Student: The target is the flagellar basal body rod protein FlgB from Burkholderiales.

Its sequence is: MSDIIPMTTVGLVGLALDAAEARHRAIAHNIANAGTPGFRPLRADFQAHLAQARQELAGAADGASGISASTPSGDAGAILARYRAGLDRLVTRGDGPVALDAEVAGLSENTLQLQALVKALNRHFSILNIAVTEGKR

The starting minibinder is: SDEEAIKEIKKEIAEVINLLEELLEAARKGDSEKAKELFEKIEKELVELAKKLDKNEDDDVTEELRAFHYMLAKIAFIMKERQELKEKIKN

Here is the predicted structure of the unmutated complex.
């Protein structure tokens, strides 16, 4: 994660994309092994992890005085690094066998997450457009 | 002139915004071929925007565009792989 872009939204989008990639790889691996005897499907569920990261990042971005007393710096970069490191621990093995219908549903859910991320990026470009108009010369 | 450069930058930003709107619609319809075309168009527009912003030496905005380019490439890859997996399952 880069410290050069301190915007909380950009950092959270990057984390969410890493999570979406990990989930996609798990689904692809499960589908490739759907016929493998004894194979236990990979499970990758990051919804709670990402929601918690968003909450911590929102608190750090506000610079809330209640949080600053208990948090070393409210450093968005450190928060993102911690949550990014946690992604690997959330990939686990489920009970077999692979259910292809469940894997297809997982692809659809992952696509909805990607759509939400595209909306967030579009919002950023709208803000950038305003900043170019108002900010400088 | 600086006014013409700003006008061109705003035009490129508006085009990216429009292409992202089209991408959202293609993704909602499951039109992976349209989505692929749109990802490629957006990538080209981001390169052009980065060139114009780098000429103005705005390092913060340039780094944000580099991060966005990386994210867009990752999104395009996942969406392409998703379509290939869905076609494989149908067979």
């Amino acid at each position: 994660m880069s410290d050069i872009i301190p915007m909380t939204t950009v950092g959270l989008v990057g984390l969410a994309l890493d999570a979406a990639e990990a989930r996609h790889r798990a689904i692809a691996h499960n589908i490739a092994n759907a016929g493998t005897p004894g194979f236990r499907p990979l499970r990758a569920d990051f919804q709670a992890h990402l929601a918690q990261a968003r909450q911590e990042l929102a608190g750090a971005a506000d610079g809330a005085s209640g949080i600053s007393a208990s948090t070393p710096s409210g450093d968005a970069g450190a928060i993102l690094a911690r949550y990014r490191a946690g992604l690997d621990r959330l990939v686990t093995r489920g009970d077999g066998p692979v259910a292809l219908d469940a894997e297809v549903a997982g692809l659809s859910e992952n696509t909805l997450q990607l759509q939400a991320l595209v909306k967030a990026l579009n919002r950023h470009f709208s803000i950038l457009n305003i900043a170019v108009t108002e900010g400088k010369r | 002139s600086d006014e013409e450069a700003i006008k061109e930058i705003k035009k490129e930003i508006a085009e990216v915004i429009n292409l992202l709107e089209e991408l959202l619609e293609a993704a909602r319809k499951g039109d992976s071929e349209k989505a692929k075309e749109l990802f490629e168009k957006i990538e080209k527009e981001l390169v052009e925007l980065a060139k114009k912003l780098d000429k103005n030496e705005d390092d913060d905005v340039t780094e944000e565009l580099r991060a966005f380019h990386y994210m867009l490439a990752k999104i395009a890859f996942i969406m392409k792989e998703r379509q290939e997996l869905k076609e494989k399952i149908k067979n």

Tutor: Every structure and outcome here is computed rather than measured, with each effect judged by comparing predicted interfaces.

Student: What does p.Ala14Lys/p.Arg28Met/p.Met71Tyr do to the binder?

Tutor: It gives a poorer predicted binder, so the starting design remains our reference. Binder Met71, on helix 3, originally rests against target Val13, Gly14, Leu17 and Leu121. On helix 1, binder Ala14 has no steady partner and Arg28 sits near the like charge of target Lys119. The variant cannot be placed reliably on the target, so crowding by the rigid tyrosine ring is only a guess.

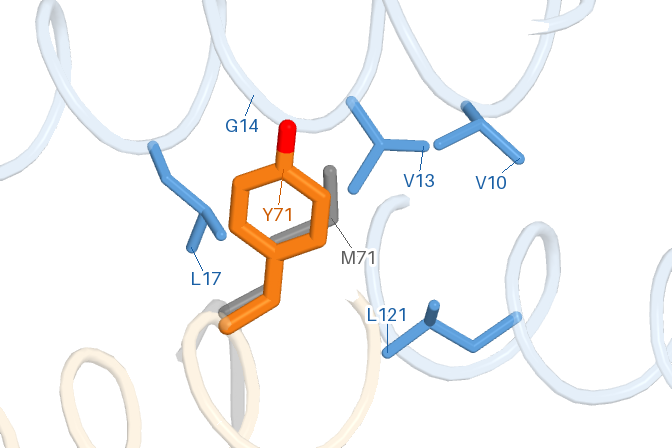
The p.Met71Tyr site, with the old side chain in gray, the new in orange, and target residues including Val13, Leu17 and Leu121 in blue. Dashes in these pictures mark polar contacts in a single prediction; a bond that most other predictions lack is treated as absent in the text.

Student: How does p.Ile13Thr/p.Ile78Leu/p.Arg82Leu fare?

Tutor: It scores far above the start and becomes the reference. Binder Thr13 keeps target Phe125 but gives up Leu128 and Asn129. Binder Leu78 stays on target Glu21 and Leu114, leaving Ala20 and His24. Binder Leu82 loses arginine's hydrogen bond to target Thr111 and lies against His24, Leu107 and Asn110. An uncharged side chain may suit the surface around target Leu107 better, though no replacement can be credited alone.

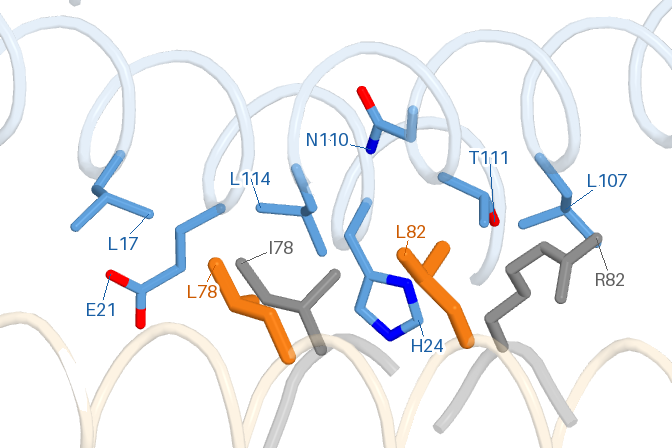
Replacements p.Arg82Leu/p.Ile78Leu beside target Glu21, His24, Leu107 and Leu114.

Student: And p.Glu21Gln/p.Leu78Asp/p.Glu81Met?

Tutor: That is predicted to destabilize the complex greatly. Binder Gln21 loses the hydrogen bond to target Asn122, and binder Met81 loses the one to target His24. Binder Asp78 puts a carboxylate against target Leu114, near acidic Glu21, where leucine supplied a nonpolar surface. Shielding that charge from water is probably costly.

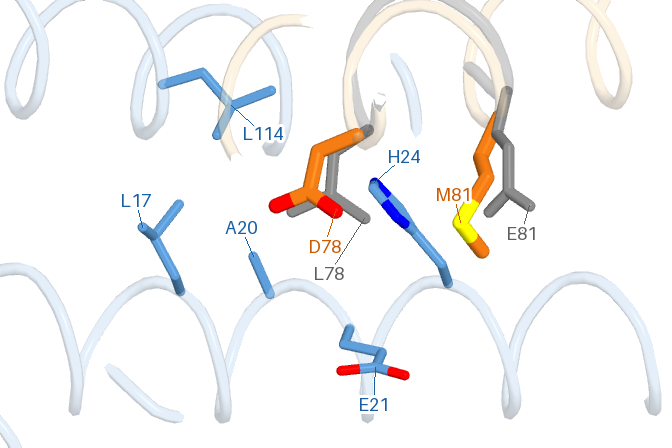
Replacements p.Leu78Asp/p.Glu81Met with target Glu21, His24 and Leu114.

Student: What about p.Ala14Phe/p.Leu24Asp/p.Leu85Asn?

Tutor: This variant is a far poorer predicted binder. Binder Phe14 meets target Phe125, as alanine does. Binder Asp24 gains a hydrogen bond to target Gln115 but leaves Val118. Where binder Leu85 spans target His24, Ala28, Ile31 and Leu107, asparagine keeps only Leu107. Both polar replacements seem to sacrifice useful hydrophobic coverage.

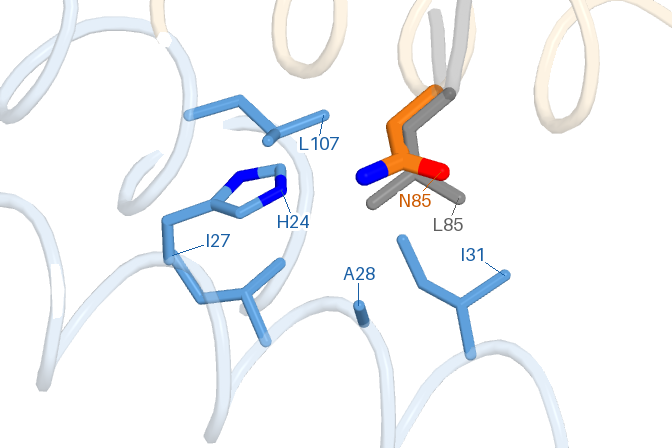
The p.Leu85Asn site facing target His24, Ala28, Ile31 and Leu107.

Student: Where does p.Lys7Gln/p.Lys10Leu/p.Phe68Leu/p.Leu85Met land?

Tutor: It scores above the reference and is carried forward. Binder Leu10 adds target Asn129 to lysine's contacts with Phe125 and Val132, while binder Gln7 only grazes target Thr133. Binder Leu68 keeps target Leu121 and Phe125 but drops His124, and binder Met85 covers much of leucine's patch. Removing a charge beside target Phe125 and Val132 plausibly helps, even as binder Glu21 and Glu81 lose their hydrogen bonds.

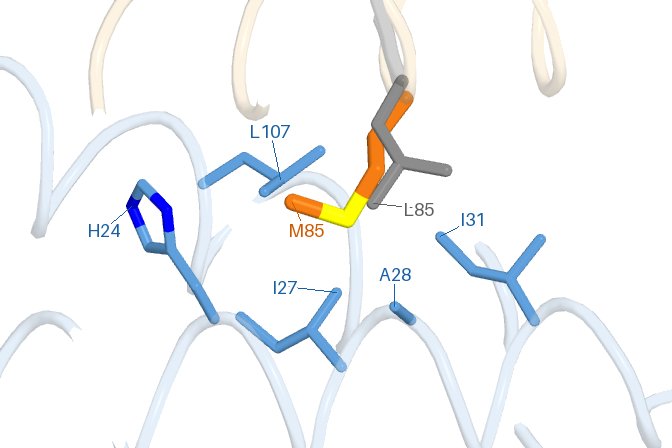
Target His24, Ala28, Ile31 and Leu107 around p.Leu85Met.

Student: What happens with p.Ile75Thr/p.Met79Ile/p.Glu81Ala?

Tutor: It scores about level with the reference, which stays. Binder Thr75 loosens isoleucine's contact with target Leu17 and Val118, binder Ile79 draws back from target Leu114, and binder Ala81 settles against target His24. New packing elsewhere, including binder Leu72 against target Leu121, may offset the losses.

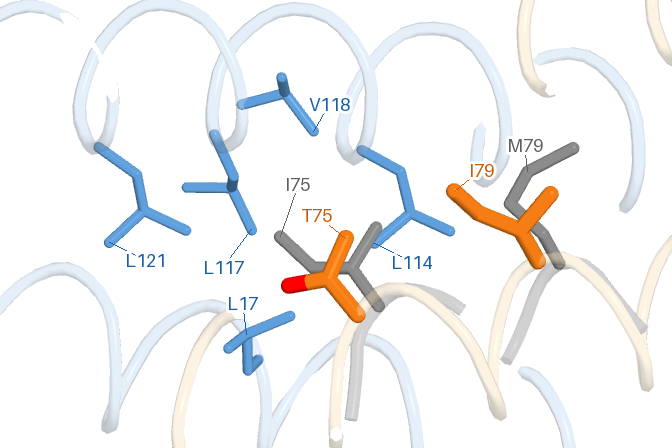
Replacements p.Ile75Thr/p.Met79Ile near target Leu17, Leu114 and Val118.

Student: And with p.Glu25Phe/p.Lys74Ala/p.Ile75Gln?

Tutor: The variant scores far below the reference. Binder Glu25 is marginal, but Lys74 forms a salt bridge with target Glu21, and binder Ile75 covers target Leu17 and Val118. Removing that charge while making its neighbour polar could undermine the middle of helix 3. No trustworthy arrangement emerges, however, so the new contacts are unknown.

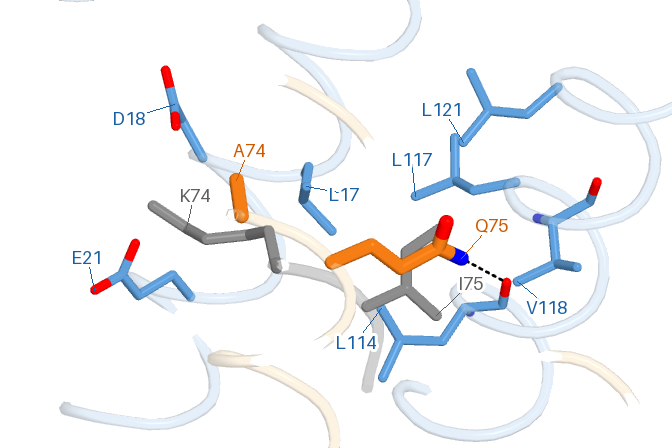
Replacements p.Ile75Gln/p.Lys74Ala with target Leu17, Asp18, Glu21 and Val118.

Student: How does p.Leu10Ile/p.Thr13Leu/p.Leu78Tyr compare?

Tutor: It is a much poorer predicted binder. Binder positions 10 and 13 keep their partners, including target Phe125. Binder Tyr78 forms a hydrogen bond to target Glu21 but abandons leucine's packing against His24 and Leu114. That suggests the ring fits badly here and the new bond does not compensate, although the helix 1 replacements may contribute.

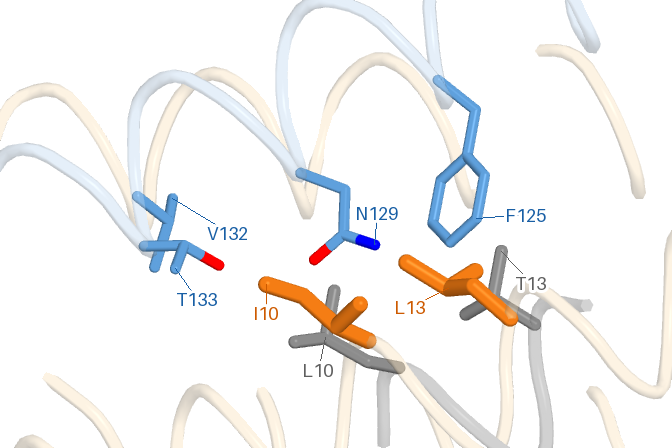
Replacements p.Leu10Ile/p.Thr13Leu opposite target Phe125, Asn129 and Val132.

Student: What comes of p.Ile17Trp/p.Lys74Arg/p.Leu82Asn?

Tutor: Predicted binding is essentially unchanged, and the reference stands. Binder Trp17 adds target Leu121, and binder Arg74 pairs with target Asp18 as well as Glu21. Binder Asn82 trades some of leucine's packing for hydrogen bonds to target His24, Thr111 and the Leu107 backbone, so this site appears to accept a compact polar group. Meanwhile binder Leu24 loses target Leu114 and Val118, perhaps cancelling any gain.

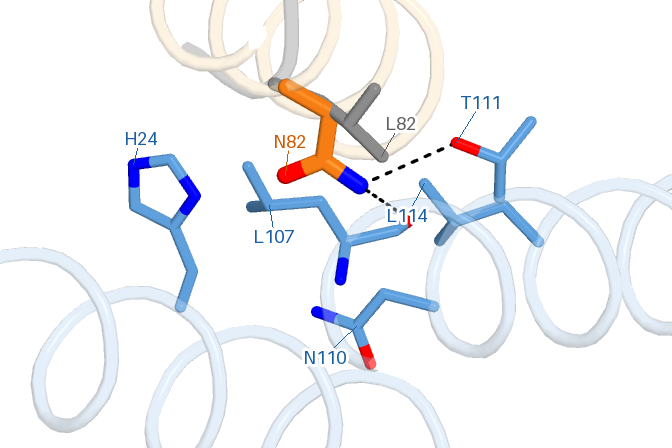
The p.Leu82Asn site among target His24, Leu107 and Thr111.

Student: What is the effect of p.Thr13Leu/p.Ile75Trp/p.Leu78Arg?

Tutor: It is predicted to destabilize the complex severely. Binder Trp75 leaves target Val118 and reaches toward Val13, Gly14 and Leu121. Binder Arg78 gains a salt bridge to target Glu21 but loses His24 and Leu114. The whole binder shifts, and its Leu13 hardly reaches target Phe125. The larger side chains probably cannot fit the original arrangement.

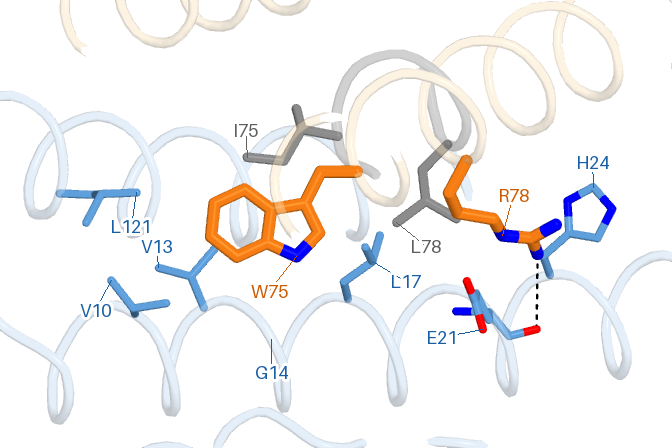
Replacements p.Ile75Trp/p.Leu78Arg alongside target Val13, Leu17, Glu21 and Leu121.

Student: How about p.Glu3Ser/p.Glu21Leu/p.Val61Ile/p.Leu72Ile?

Tutor: That scores below the reference. Binder positions 3 and 72 remain on the fringe, binder Leu21 sits more fully against target Val118, and binder Ile61 adds target Met1 while keeping Val132. Binder Leu24 does lose target Leu114, but the contacts offer no clear explanation.

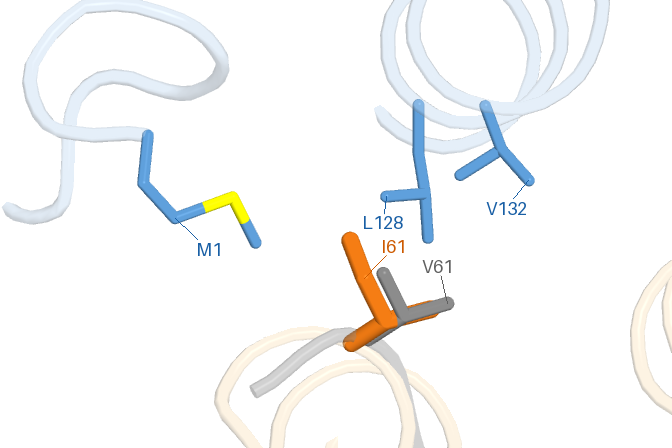
Target Met1, Leu128 and Val132 around p.Val61Ile.

Student: And p.Ile6Met/p.Ala14Lys/p.Leu82Thr?

Tutor: This is predicted to stabilize the complex, and it becomes the reference. Binder Lys14 keeps alanine's contact with target Phe125 and is long enough to hydrogen-bond to Asn122. Binder Met6 stays peripheral. Binder Thr82 retains only target Leu107, but binder Met79 now reaches target Thr111, and binder Glu81 regains its bond to target His24. Either region could supply the gain. Since p.Ala14Lys also appears in the poorer first variant, its value may depend on the accompanying replacements.

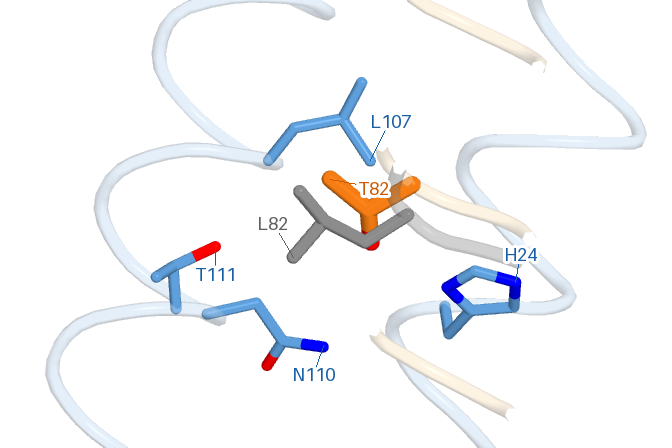
The p.Leu82Thr site beside target His24, Leu107, Asn110 and Thr111.

Student: What does p.Leu78Phe/p.Thr82Ala/p.Lys86Arg/p.Ile89Met give?

Tutor: A poorer predicted binder. Binder Phe78 exchanges target Leu114 for Leu17, and binder Ala82 scarcely reaches target Leu107. Binder positions 86 and 89 keep their partners. The ring may disturb its neighbours, as binder Lys74 stops packing against target Glu21, and alanine may simply be too small.

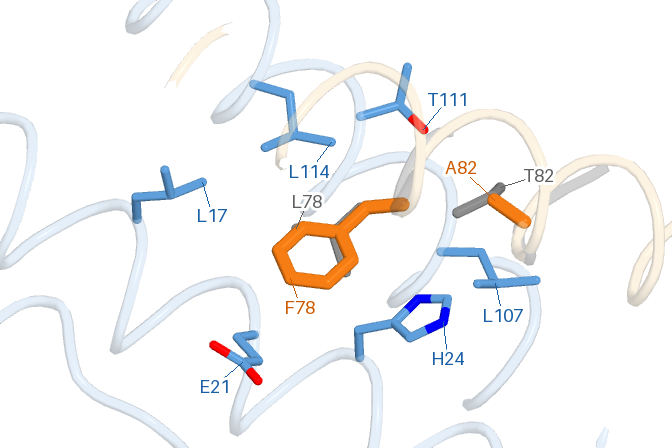
Replacements p.Leu78Phe/p.Thr82Ala with target Leu17, His24, Leu107 and Leu114.

Student: How does p.Glu64Lys/p.Leu65Tyr/p.Leu78Phe/p.Glu81Asp do?

Tutor: It also scores below the reference. Binder Lys64 loses glutamate's hydrogen bond to target His124 and lies against Leu128, while binder Tyr65 and Asp81 preserve their predecessors' partners. Binder Phe78 again picks up target Leu17, this time losing His24, and binder Lys74 again loses its packing on target Glu21. The repetition casts suspicion on phenylalanine without isolating it.

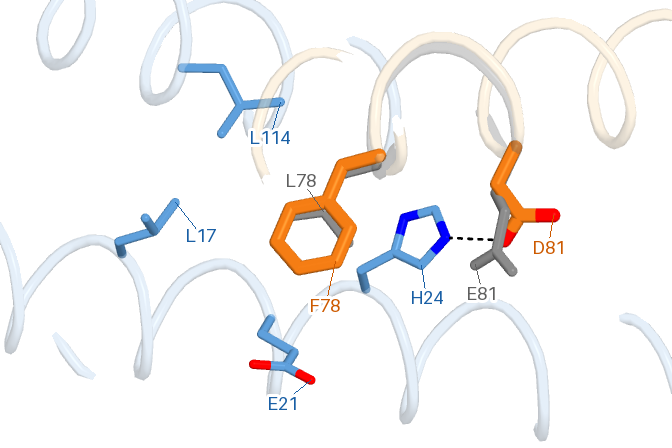
Replacements p.Leu78Phe/p.Glu81Asp near target Leu17, Glu21, His24 and Leu114.

Student: What about p.Lys14Ser/p.Leu24Val/p.Met79Leu/p.Met85Ile?

Tutor: It roughly ties with the reference and is not kept. Binder Ser14 loses the bond to target Asn122, and binder Val24 retains only target Gln115. Binder Leu79 still meets target Leu114, and binder Ile85 target Ala28 and Leu107, though both cover less than methionine. The contacts do not explain why this costs so little, but the nonpolar sites do stay nonpolar.

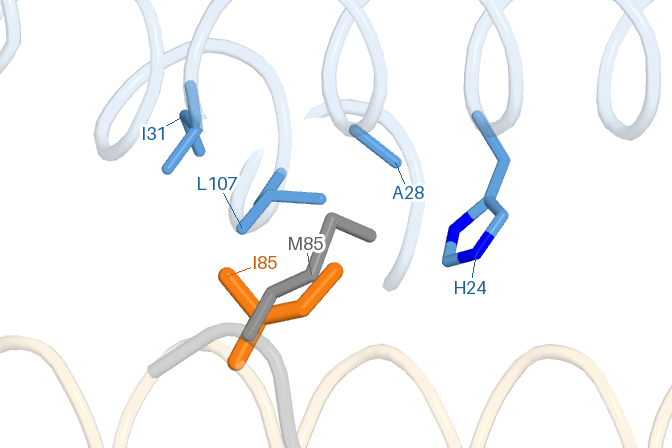
The p.Met85Ile site opposite target His24, Ala28, Ile31 and Leu107.

Student: Where does p.Ile75Gln/p.Glu81Tyr/p.Ile89Phe come out?

Tutor: It scores far below the reference. Binder Gln75 hydrogen-bonds to the backbone of target Leu114, yet sits among nonpolar Leu17, Leu117 and Val118, where its amide is probably poorly satisfied. Binder Tyr81 loses the hydrogen bond to target His24, and binder Phe89 keeps target Val104 but loses Ile31, so the cost may be shared.

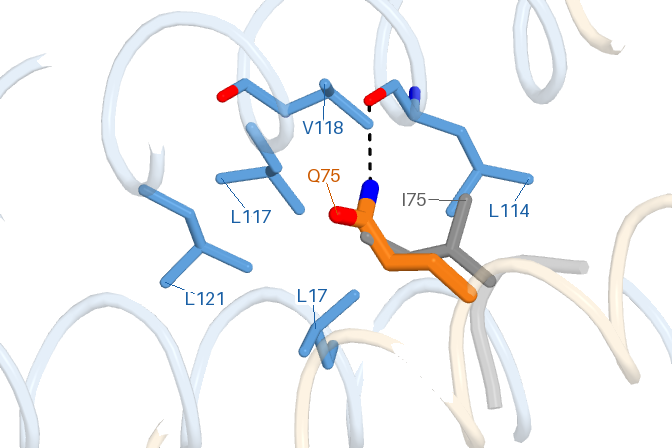
Target Leu17, Leu114, Leu117 and Val118 surrounding p.Ile75Gln.

Student: And p.Gln7Ser/p.Glu64Val/p.Leu68Met?

Tutor: Predicted stability hardly moves, so the reference is retained. Binder Ser7 has no steady partner, and binder Met68 swaps target Leu121 for His124 while staying on Phe125. Binder Val64 cannot make glutamate's hydrogen bond to target His124. That bond appears dispensable, at least when binder Met71 and Leu72 add packing nearby.

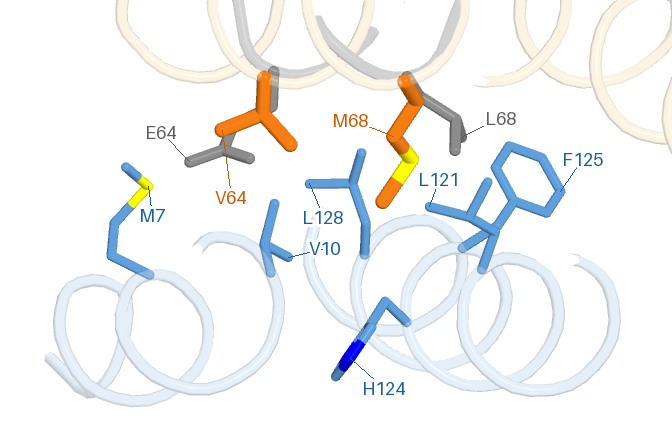
Replacements p.Leu68Met/p.Glu64Val beside target Leu121, His124, Phe125 and Leu128.

Student: What follows from p.Leu68Phe/p.Ile75Glu/p.Glu81Gln?

Tutor: Together they are predicted to destabilize the complex. Binder Phe68 adds target His124, and binder Gln81 keeps the bond to target His24. Binder Glu75 touches target Leu17, Leu114 and Val118 just as isoleucine does, but brings a charge that none of them can balance. Unchanged partners can hide a likely penalty for stripping water from a carboxylate.

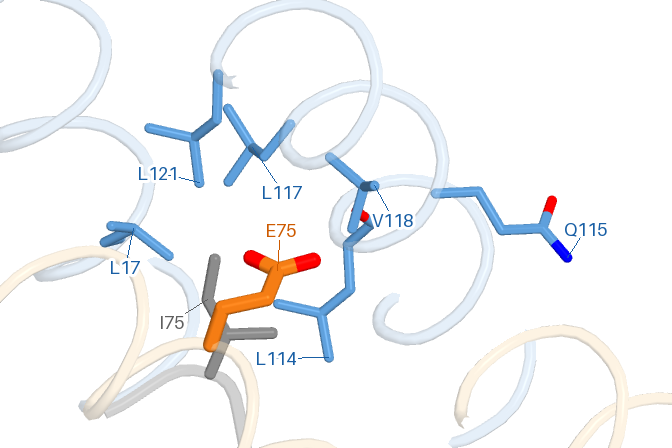
The p.Ile75Glu site among target Leu17, Leu114 and Val118.

Student: How does p.Leu20Arg/p.Lys74Tyr/p.Ile75Glu/p.Met79Ile fare?

Tutor: It is a far poorer predicted binder. Binder Tyr74 forfeits lysine's salt bridges to target Asp18 and Glu21. Binder Arg20 and Glu75 both put charged side chains where nonpolar ones met target Val118, and binder Ile79 loses target Leu114. Lost charge pairing and poorer hydrophobic packing probably compound each other.

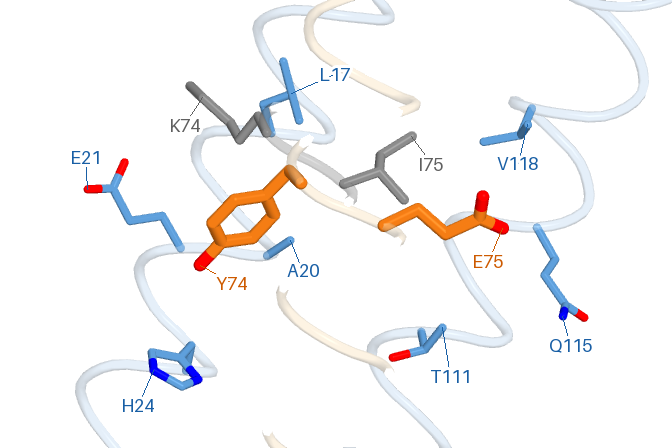
Replacements p.Ile75Glu/p.Lys74Tyr with target Leu17, Glu21 and Val118.

Student: Which design is best overall?

Tutor: The one carrying p.Ile6Met/p.Lys7Gln/p.Lys10Leu/p.Ile13Thr/p.Ala14Lys/p.Phe68Leu/p.Ile78Leu/p.Arg82Thr/p.Leu85Met. It is a far better predicted binder than the start, with a confidently modelled interface.

Its sequence is: SDEEAMQEILKETKEVINLLEELLEAARKGDSEKAKELFEKIEKELVELAKKLDKNEDDDVTEELRALHYMLAKIAFLMKETQEMKEKIKN

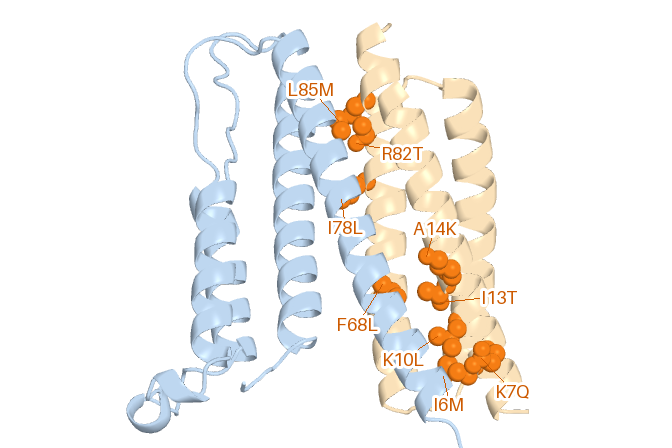
The whole final complex, with the target pale blue, the binder pale orange and side chains that differ from the start as orange spheres.

Student: So what does this target want from a binder?

Tutor: The predictions favor a mostly aliphatic face on helices 1 and 3, though each preference is inferred from grouped replacements. At the centre, they favor binder Ile75 and Leu78 over the patch formed by target Leu17, Leu114 and Val118, with lysine or arginine at binder position 74 to pair with target Asp18 and Glu21.

Around target Phe125, they favor binder Leu10, a small Thr13, and leucine or methionine at 68, with binder Lys14 offering an optional bond to target Asn122. Toward target Ile31 and Leu107, they favor aliphatic side chains at binder positions 85 and 89, and a moderately sized, uncharged one such as threonine at 82.

On the binder, they argue against glutamate, glutamine or tryptophan at 75, rings or charges at 78, losing the positive charge at 74, and short polar groups at 24 and 85. An added hydrogen bond or salt bridge seldom appears to repay the loss of well-fitted hydrophobic packing.